The target is a putative acetyltransferase from Pseudomonadota.

Target sequence: MIRPLRHDDTEAVTALWLLSTTLAHPFISPAYWQESLPMLRDDCLPQSWSRTDEQHGVLTGFICVSRESYISALFISPLYHRQGIGNRLMAHAKRQFPMLMLEVYQLNRAARRFYRREGFRLIGRYRNEETGHLVLILQWRQRPA

Starting minibinder sequence: MDPLIRIVAEIDGEERPIAEVRREGDRVRIGLLNRRGEFVPRVIDADDPAARALLRLADNFDVEVEAD

The two are predicted to dock like this:
Amino acid sequence: MIRPLRHDDTEAVTALWLLSTTLAHPFISPAYWQESLPMLRDDCLPQSWSRTDEQHGVLTGFICVSRESYISALFISPLYHRQGIGNRLMAHAKRQFPMLMLEVYQLNRAARRFYRREGFRLIGRYRNEETGHLVLILQWRQRPA
Amino acid sequence: MDPLIRIVAEIDGEERPIAEVRREGDRVRIGLLNRRGEFVPRVIDADDPAARALLRLADNFDVEVEAD
């Protein structure tokens, strides 16, 4: 069931995020993500439009979109693959925002395939100085009715 | 009985378990945190790619092992 994130979801979202982002980025140390956690919890989650998928009391995925229309987080539990959760969360964001942008590491091939299927196009790139890896900037725009 | 493995992360200067794993024969019981701070289990085959990925992930975090 997709619903808005609530304040009492914070610990579960944190755990899901750490597990999922570490699995998605084997080329980056888990310590990097643990050090980044305060930014997710204190800045991203409180200031974003957000939705979660919840099944049997467990948060199975979540999406956060900033006021600048950036998807700051989209993560799906590795235990809940192939259930269309990412597609459903993205559909909710696409109904709310006429344009979406995001950043994805070049080496995160699974995420890149997902975003390509979701209609995102490459619009830029840069190298992240902290990780040393290339980051792609992708954009989706709502089609005219 | 197979030991309980807790995957631990440092959050606000405290180590907190973020997942629990227990092997049960050819199945794996994996607990993920709900919003009440409880681990909710899901049982999957030990050969499942997700089970193998989570056990490999434990090598990249601090872990606690409890024998029951």

All structures and effects described here come from computation, and none has been measured by experiment.

What verdict would you give the binder mutation Ile11 to Val for binding the target?

Prediction: Neutral; binding is about flat. In the binder's first strand, Ile11 rests against Leu37 of a target helix, and valine keeps that contact. Both side chains are branched and hydrophobic, so the missing carbon seems to matter little. The starting design remains the template, the best design so far, on which each mutation is made.

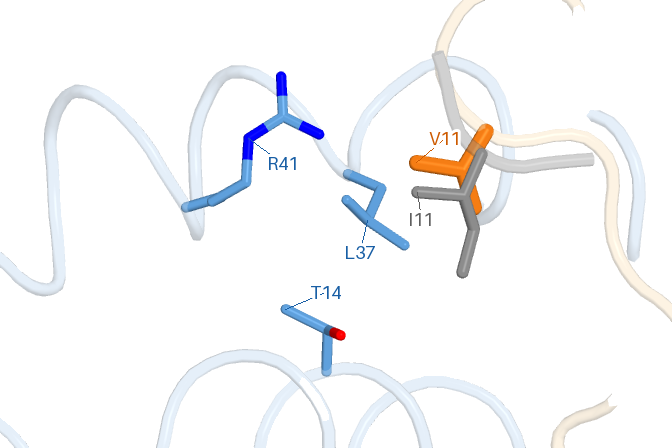
Ile11 to Val near the target's Thr14, Leu37 and Arg41, with the old side chain gray, the new one orange and target residues blue. Each close-up shows one of several predicted models, with close polar atoms joined by dashes; the text counts only contacts that most of the models share.

Does Arg42 to Phe weaken binding?

Prediction: Yes, severely. From the binder's fourth strand, Arg42 lies against Leu79 and Tyr80 in a target loop and hydrogen-bonds to the Leu79 backbone. With phenylalanine, the complex cannot be modelled reliably. A rigid, uncharged ring may be a poor substitute for a flexible chain with a charged tip. The template keeps Arg42.

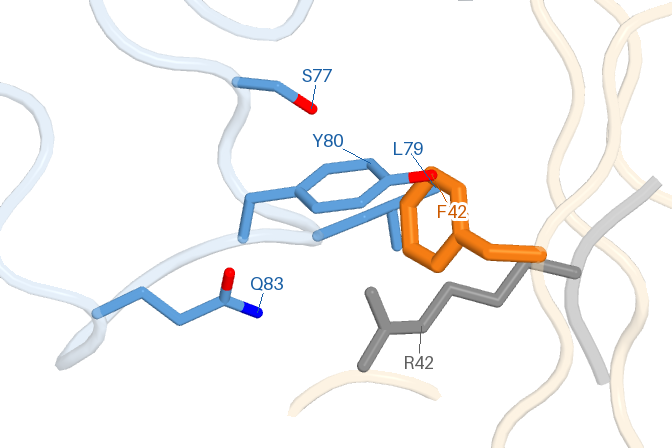
Arg42 to Phe, laid onto the template's pose, with the target's Ser77, Leu79, Tyr80 and Gln83.

Should Leu33 to Trp be considered a gain-of-binding variant?

Prediction: No, it loses a great deal of binding. Leu33, in the binder's third strand, sits against Glu11, Ala12 and Ala15 of a target helix. The tryptophan design finds no dependable placement on the target. Small alanines let leucine approach the helix closely, probably leaving too little room for a double ring. Leu33 stays.

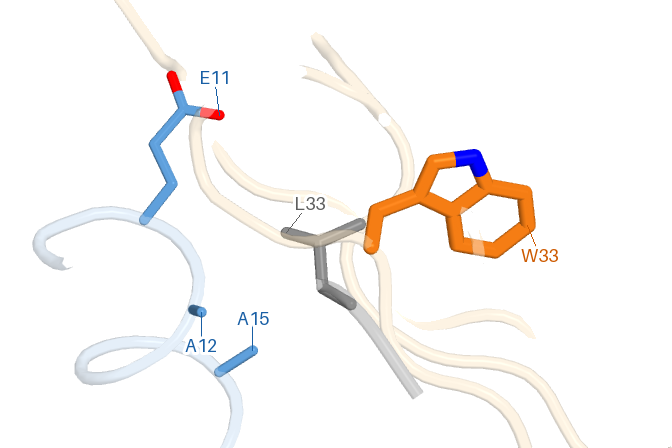
Leu33 to Trp, superimposed on the template's pose, with the target's Glu11, Ala12 and Ala15.

Would you classify Leu32 to Phe as affinity-enhancing, affinity-reducing, or neutral toward the target?

Prediction: Strongly affinity-reducing. Leu32, also in the binder's third strand, makes hydrophobic contact with the target's Val58 and Leu79. Phenylalanine is hydrophobic too, yet it leaves the binding arrangement uncertain. This suggests that shape matters here, with a broad, flat ring fitting less well than leucine. The template is unchanged.

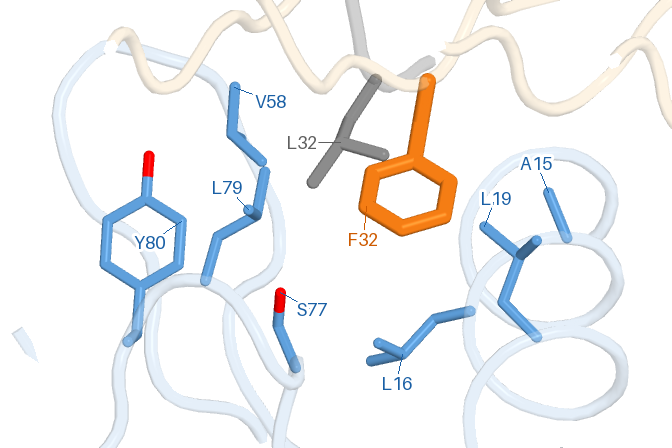
Leu32 to Phe, laid onto the template's pose, with target residues including Leu19, Val58 and Leu79.

After Phe61 to Tyr, does the binder bind the target more or less avidly?

Prediction: Much less avidly, it seems. Phe61, in a binder loop, leans on the target's Thr22 and Gln34. Tyrosine adds only a hydroxyl, but no credible complex emerges. That group may crowd the site or lack a hydrogen-bond partner, though the contacts cannot settle the cause. Phe61 is retained.

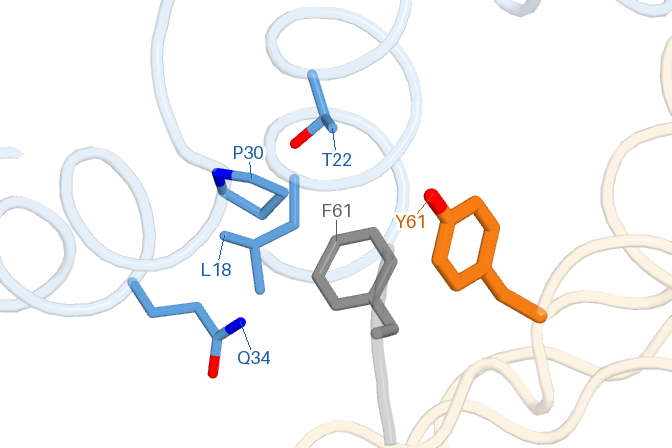
Phe61 to Tyr, superimposed on the template's pose, with the target's Leu18, Thr22, Pro30 and Gln34.

Is binding lost with Arg42 to Lys?

Prediction: No, it is gained. Lysine keeps arginine's packing against the target's Leu79 and Tyr80 but gives up the backbone hydrogen bond. Elsewhere, the binder's Arg16 loses its salt bridge to the target's Glu11, and the binder's Leu32 loses touch with the target's Val58. These losses do not explain the gain. Together with the phenylalanine result, they suggest that a long, flexible, positive side chain suits this position and that the hydrogen bond is dispensable. The Lys42 design becomes the template.

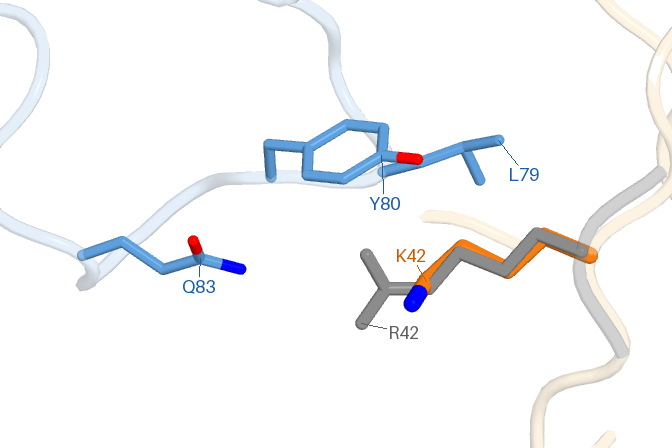
Arg42 to Lys beside the target's Leu79, Tyr80 and Gln83.

With Lys42 in place, what verdict would you give Leu32 to Phe?

Prediction: Highly unfavourable; binding drops sharply. In this template, the binder's Leu32 packs only against the target's Leu79. Phenylalanine again yields no trustworthy model of the complex. The same result in two backgrounds supports the inference that the ring fits this position poorly. Leu32 stays.

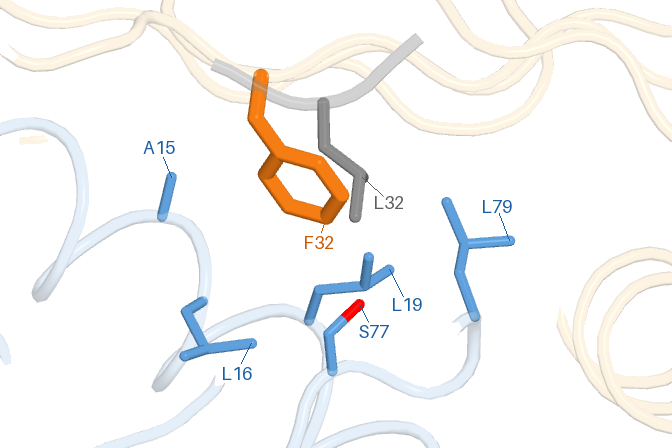
Leu32 to Phe with the target's Ala15, Leu16, Leu19, Ser77 and Leu79.

Does Asn60 to Arg weaken binding?

Prediction: No, it strengthens it greatly. Asn60, in the binder's helix, only grazes the target's Pro30. Arginine reaches farther, packing against the target's Pro26 and Pro30 and hydrogen-bonding to the backbone of its Thr22, Pro26 and Ile28. Arginine's tip carries several hydrogen-bond donors, which suit a cluster of backbone carbonyls and probably account for much of the gain.

Contacts also shift along the binder's helix: Ala53 and Leu54 pick up the target's Leu23 and Leu79, respectively, while Ala50 trades the target's Pro78 for Leu79. This design, carrying Lys42 and Arg60, becomes the template.

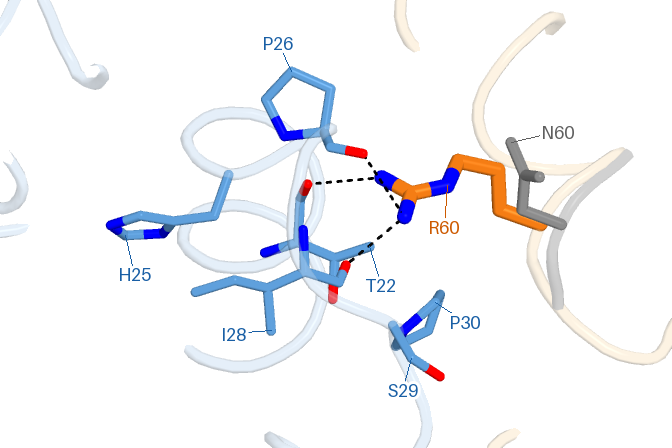
Asn60 to Arg with the target's Thr22, His25, Pro26, Ile28, Ser29 and Pro30.

Should Phe61 to Trp be considered a gain-of-binding variant?

Prediction: No, it loses binding by a wide margin. The binder's Phe61 now contacts the target's Thr22 and Pro30; tryptophan keeps both and adds Leu18 and Gln34. The binder's Leu54 also gains the target's Leu23, but its Ile11, Ile18 and Leu33 lose the target's Leu18, Leu19 and Ala12, respectively. The larger ring may improve its own packing while nudging the binder's strands out of position. Like the tyrosine result, this argues against enlarging Phe61, which is kept.

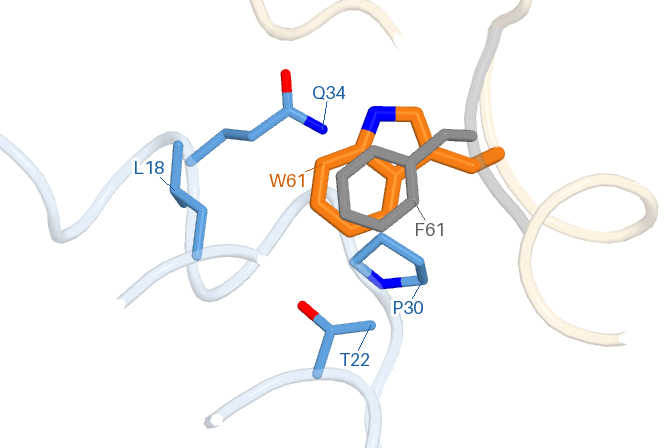
Phe61 to Trp with the target's Leu18, Thr22, Pro30 and Gln34.

Is Val65 to Leu affinity-enhancing, affinity-reducing, or neutral toward the target?

Prediction: Affinity-reducing. Position 65 lies in the binder's fifth strand, and neither residue makes a lasting contact with the target, so the interface offers no explanation. Valine generally favours strands more than leucine does, making an effect on the binder's own fold possible. The template keeps Val65.

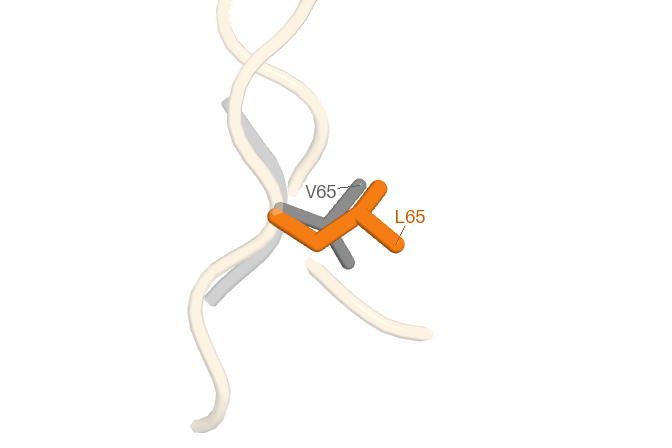
Val65 to Leu, with no target residue close enough to be drawn.

After Ala50 to Leu, does the binder hold the target more or less avidly?

Prediction: Far less avidly, it seems. Ala50, in the binder's helix, nestles against the target's Leu79. Leucine touches both Leu79 and Pro78, but the binder's Leu54 loses those same two partners, and its Ala53 loses the target's Leu23. The extra bulk probably props the helix away from the surface, at its neighbours' expense. Ala50 stays.

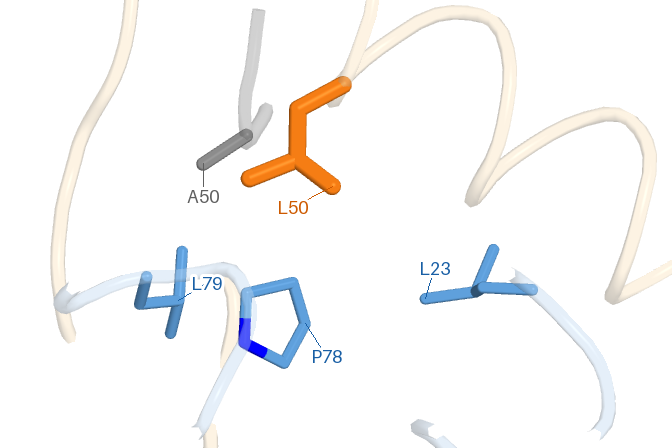
Ala50 to Leu near the target's Leu23, Pro78 and Leu79.

Is binding lost with Lys42 to Ile?

Prediction: Yes, binding declines steeply. The binder's Lys42 lies along the target's Leu79 and Tyr80, whereas the isoleucine design has no well-defined position on the target. Isoleucine and phenylalanine both fare far worse than the positive residues they replace, so hydrophobicity alone appears insufficient. Reach, flexibility and charge may all contribute. Lys42 is retained.

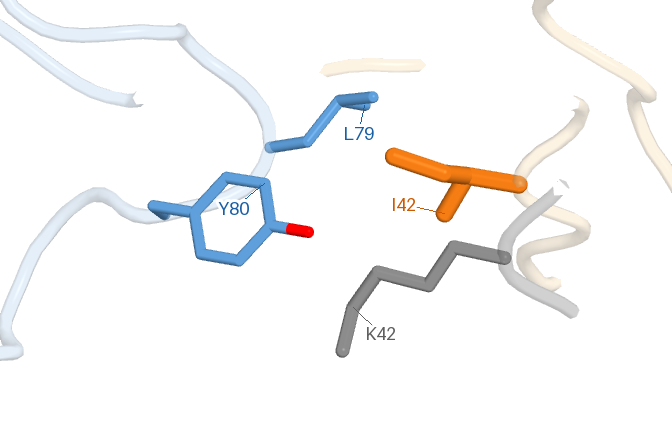
Lys42 to Ile beside the target's Leu79 and Tyr80.

What verdict would you give Gly37 to His?

Prediction: Very unfavourable; binding falls a long way. Gly37, in the binder's fourth strand, just brushes the target's Glu11. With histidine, the way the proteins meet becomes uncertain. A ring may not fit where there was no side chain, or the binder may need a backbone shape that glycine adopts most easily. The template keeps Gly37.

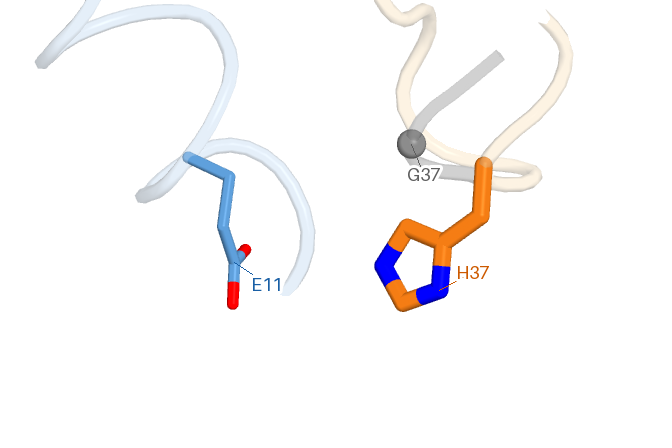
Gly37 to His near the target's Glu11.

Does Asp12 to Gln weaken binding?

Prediction: Yes, substantially. From a binder loop, Asp12 forms a salt bridge with the target's Arg41. Glutamine still touches that arginine but has no negative charge to pair with it. A new contact between the binder's Ile11 and the target's Thr14 does not compensate, suggesting that the charge pair matters. Asp12 stays.

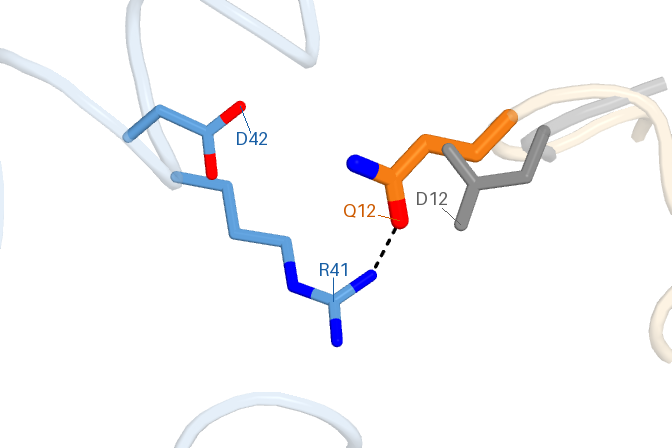
Asp12 to Gln with the target's Arg41 and Asp42.

Should Ala9 to Lys be considered a gain-of-binding variant?

Prediction: No, it loses binding heavily. Ala9, in the binder's first strand, sits against the target's Gln34, which also hydrogen-bonds to the backbone of the binder's Glu10. The lysine design gives no convincing bound structure. A long, charged side chain probably cannot be accommodated where the proteins approach so closely. The template is unchanged.

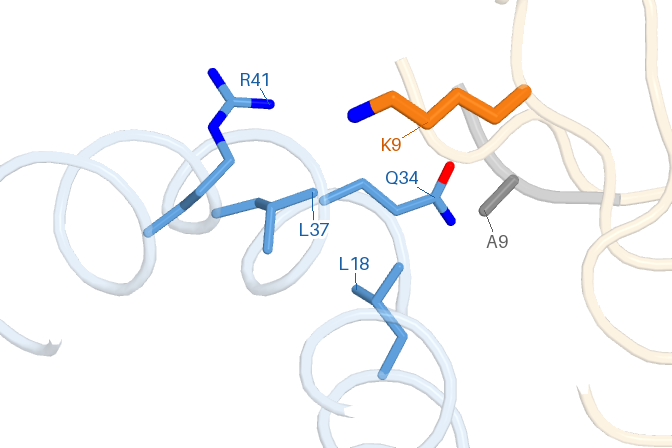
Ala9 to Lys, laid onto the template's pose, with the target's Leu18, Gln34, Leu37 and Arg41.

Would you classify Leu33 to Gln as affinity-enhancing, affinity-reducing, or neutral?

Prediction: Affinity-reducing. The binder's Leu33 packs against the target's Glu11 and Ala12. Glutamine makes only glancing contact with these and with the target's Ala15, Val58 and Leu59, while the binder's Ala53 loses the target's Leu23. Taken with the tryptophan result, this points to a need for a medium-sized hydrophobic side chain. Leu33 is kept.

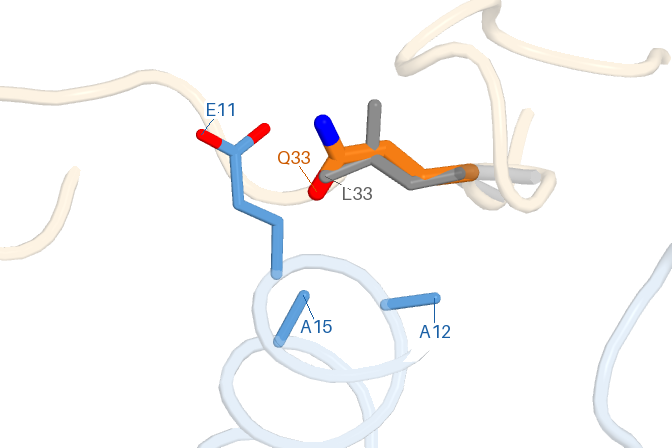
Leu33 to Gln with the target's Glu11, Ala12 and Ala15.

The best design overall carries two mutations, Arg42 to Lys and Asn60 to Arg. It is predicted to bind far better than the starting design, with a confidently modelled interface.

Final minibinder sequence: MDPLIRIVAEIDGEERPIAEVRREGDRVRIGLLNRRGEFVPKVIDADDPAARALLRLADRFDVEVEAD

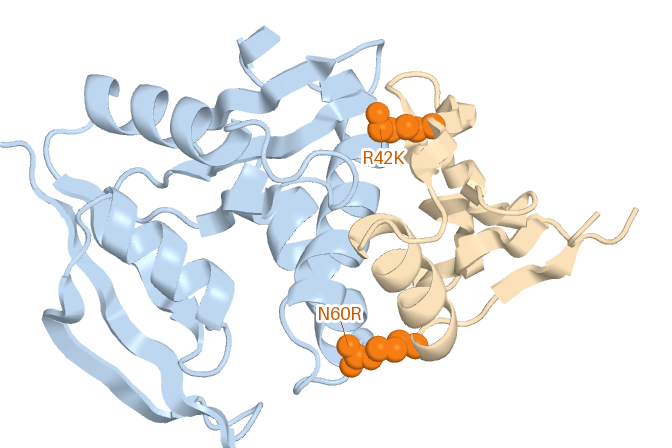
The final complex, with the target pale blue, the binder pale orange and the side chains that differ from the start as orange spheres.

For this target, the predictions favour a close-fitting hydrophobic surface with a few well-placed charged side chains. Arginine at binder position 60 gives the largest gain, reaching the target's backbone at Thr22, Pro26 and Ile28. Binder position 42 does best with lysine against the target's Leu79 and Tyr80, and position 12 with a negative aspartate facing the target's Arg41.

Among the binder's nonpolar contacts, the predictions favour leucine at 32 and 33, phenylalanine at 61, and either isoleucine or valine at 11. The binder's Ile18, Leu54 and Leu57 also cover target leucines, though no mutation tests them. Small residues are preferred at the binder's Ala9, Gly37 and Ala50, and valine over leucine at 65, away from the interface.

The changes to avoid are added bulk at binder positions 9, 32, 33, 37, 50 and 61, a polar residue at 33, a hydrophobic replacement at 42, and loss of the charge at 12. In these models, a larger side chain that gains contacts of its own can still weaken binding when other parts of the binder lose theirs.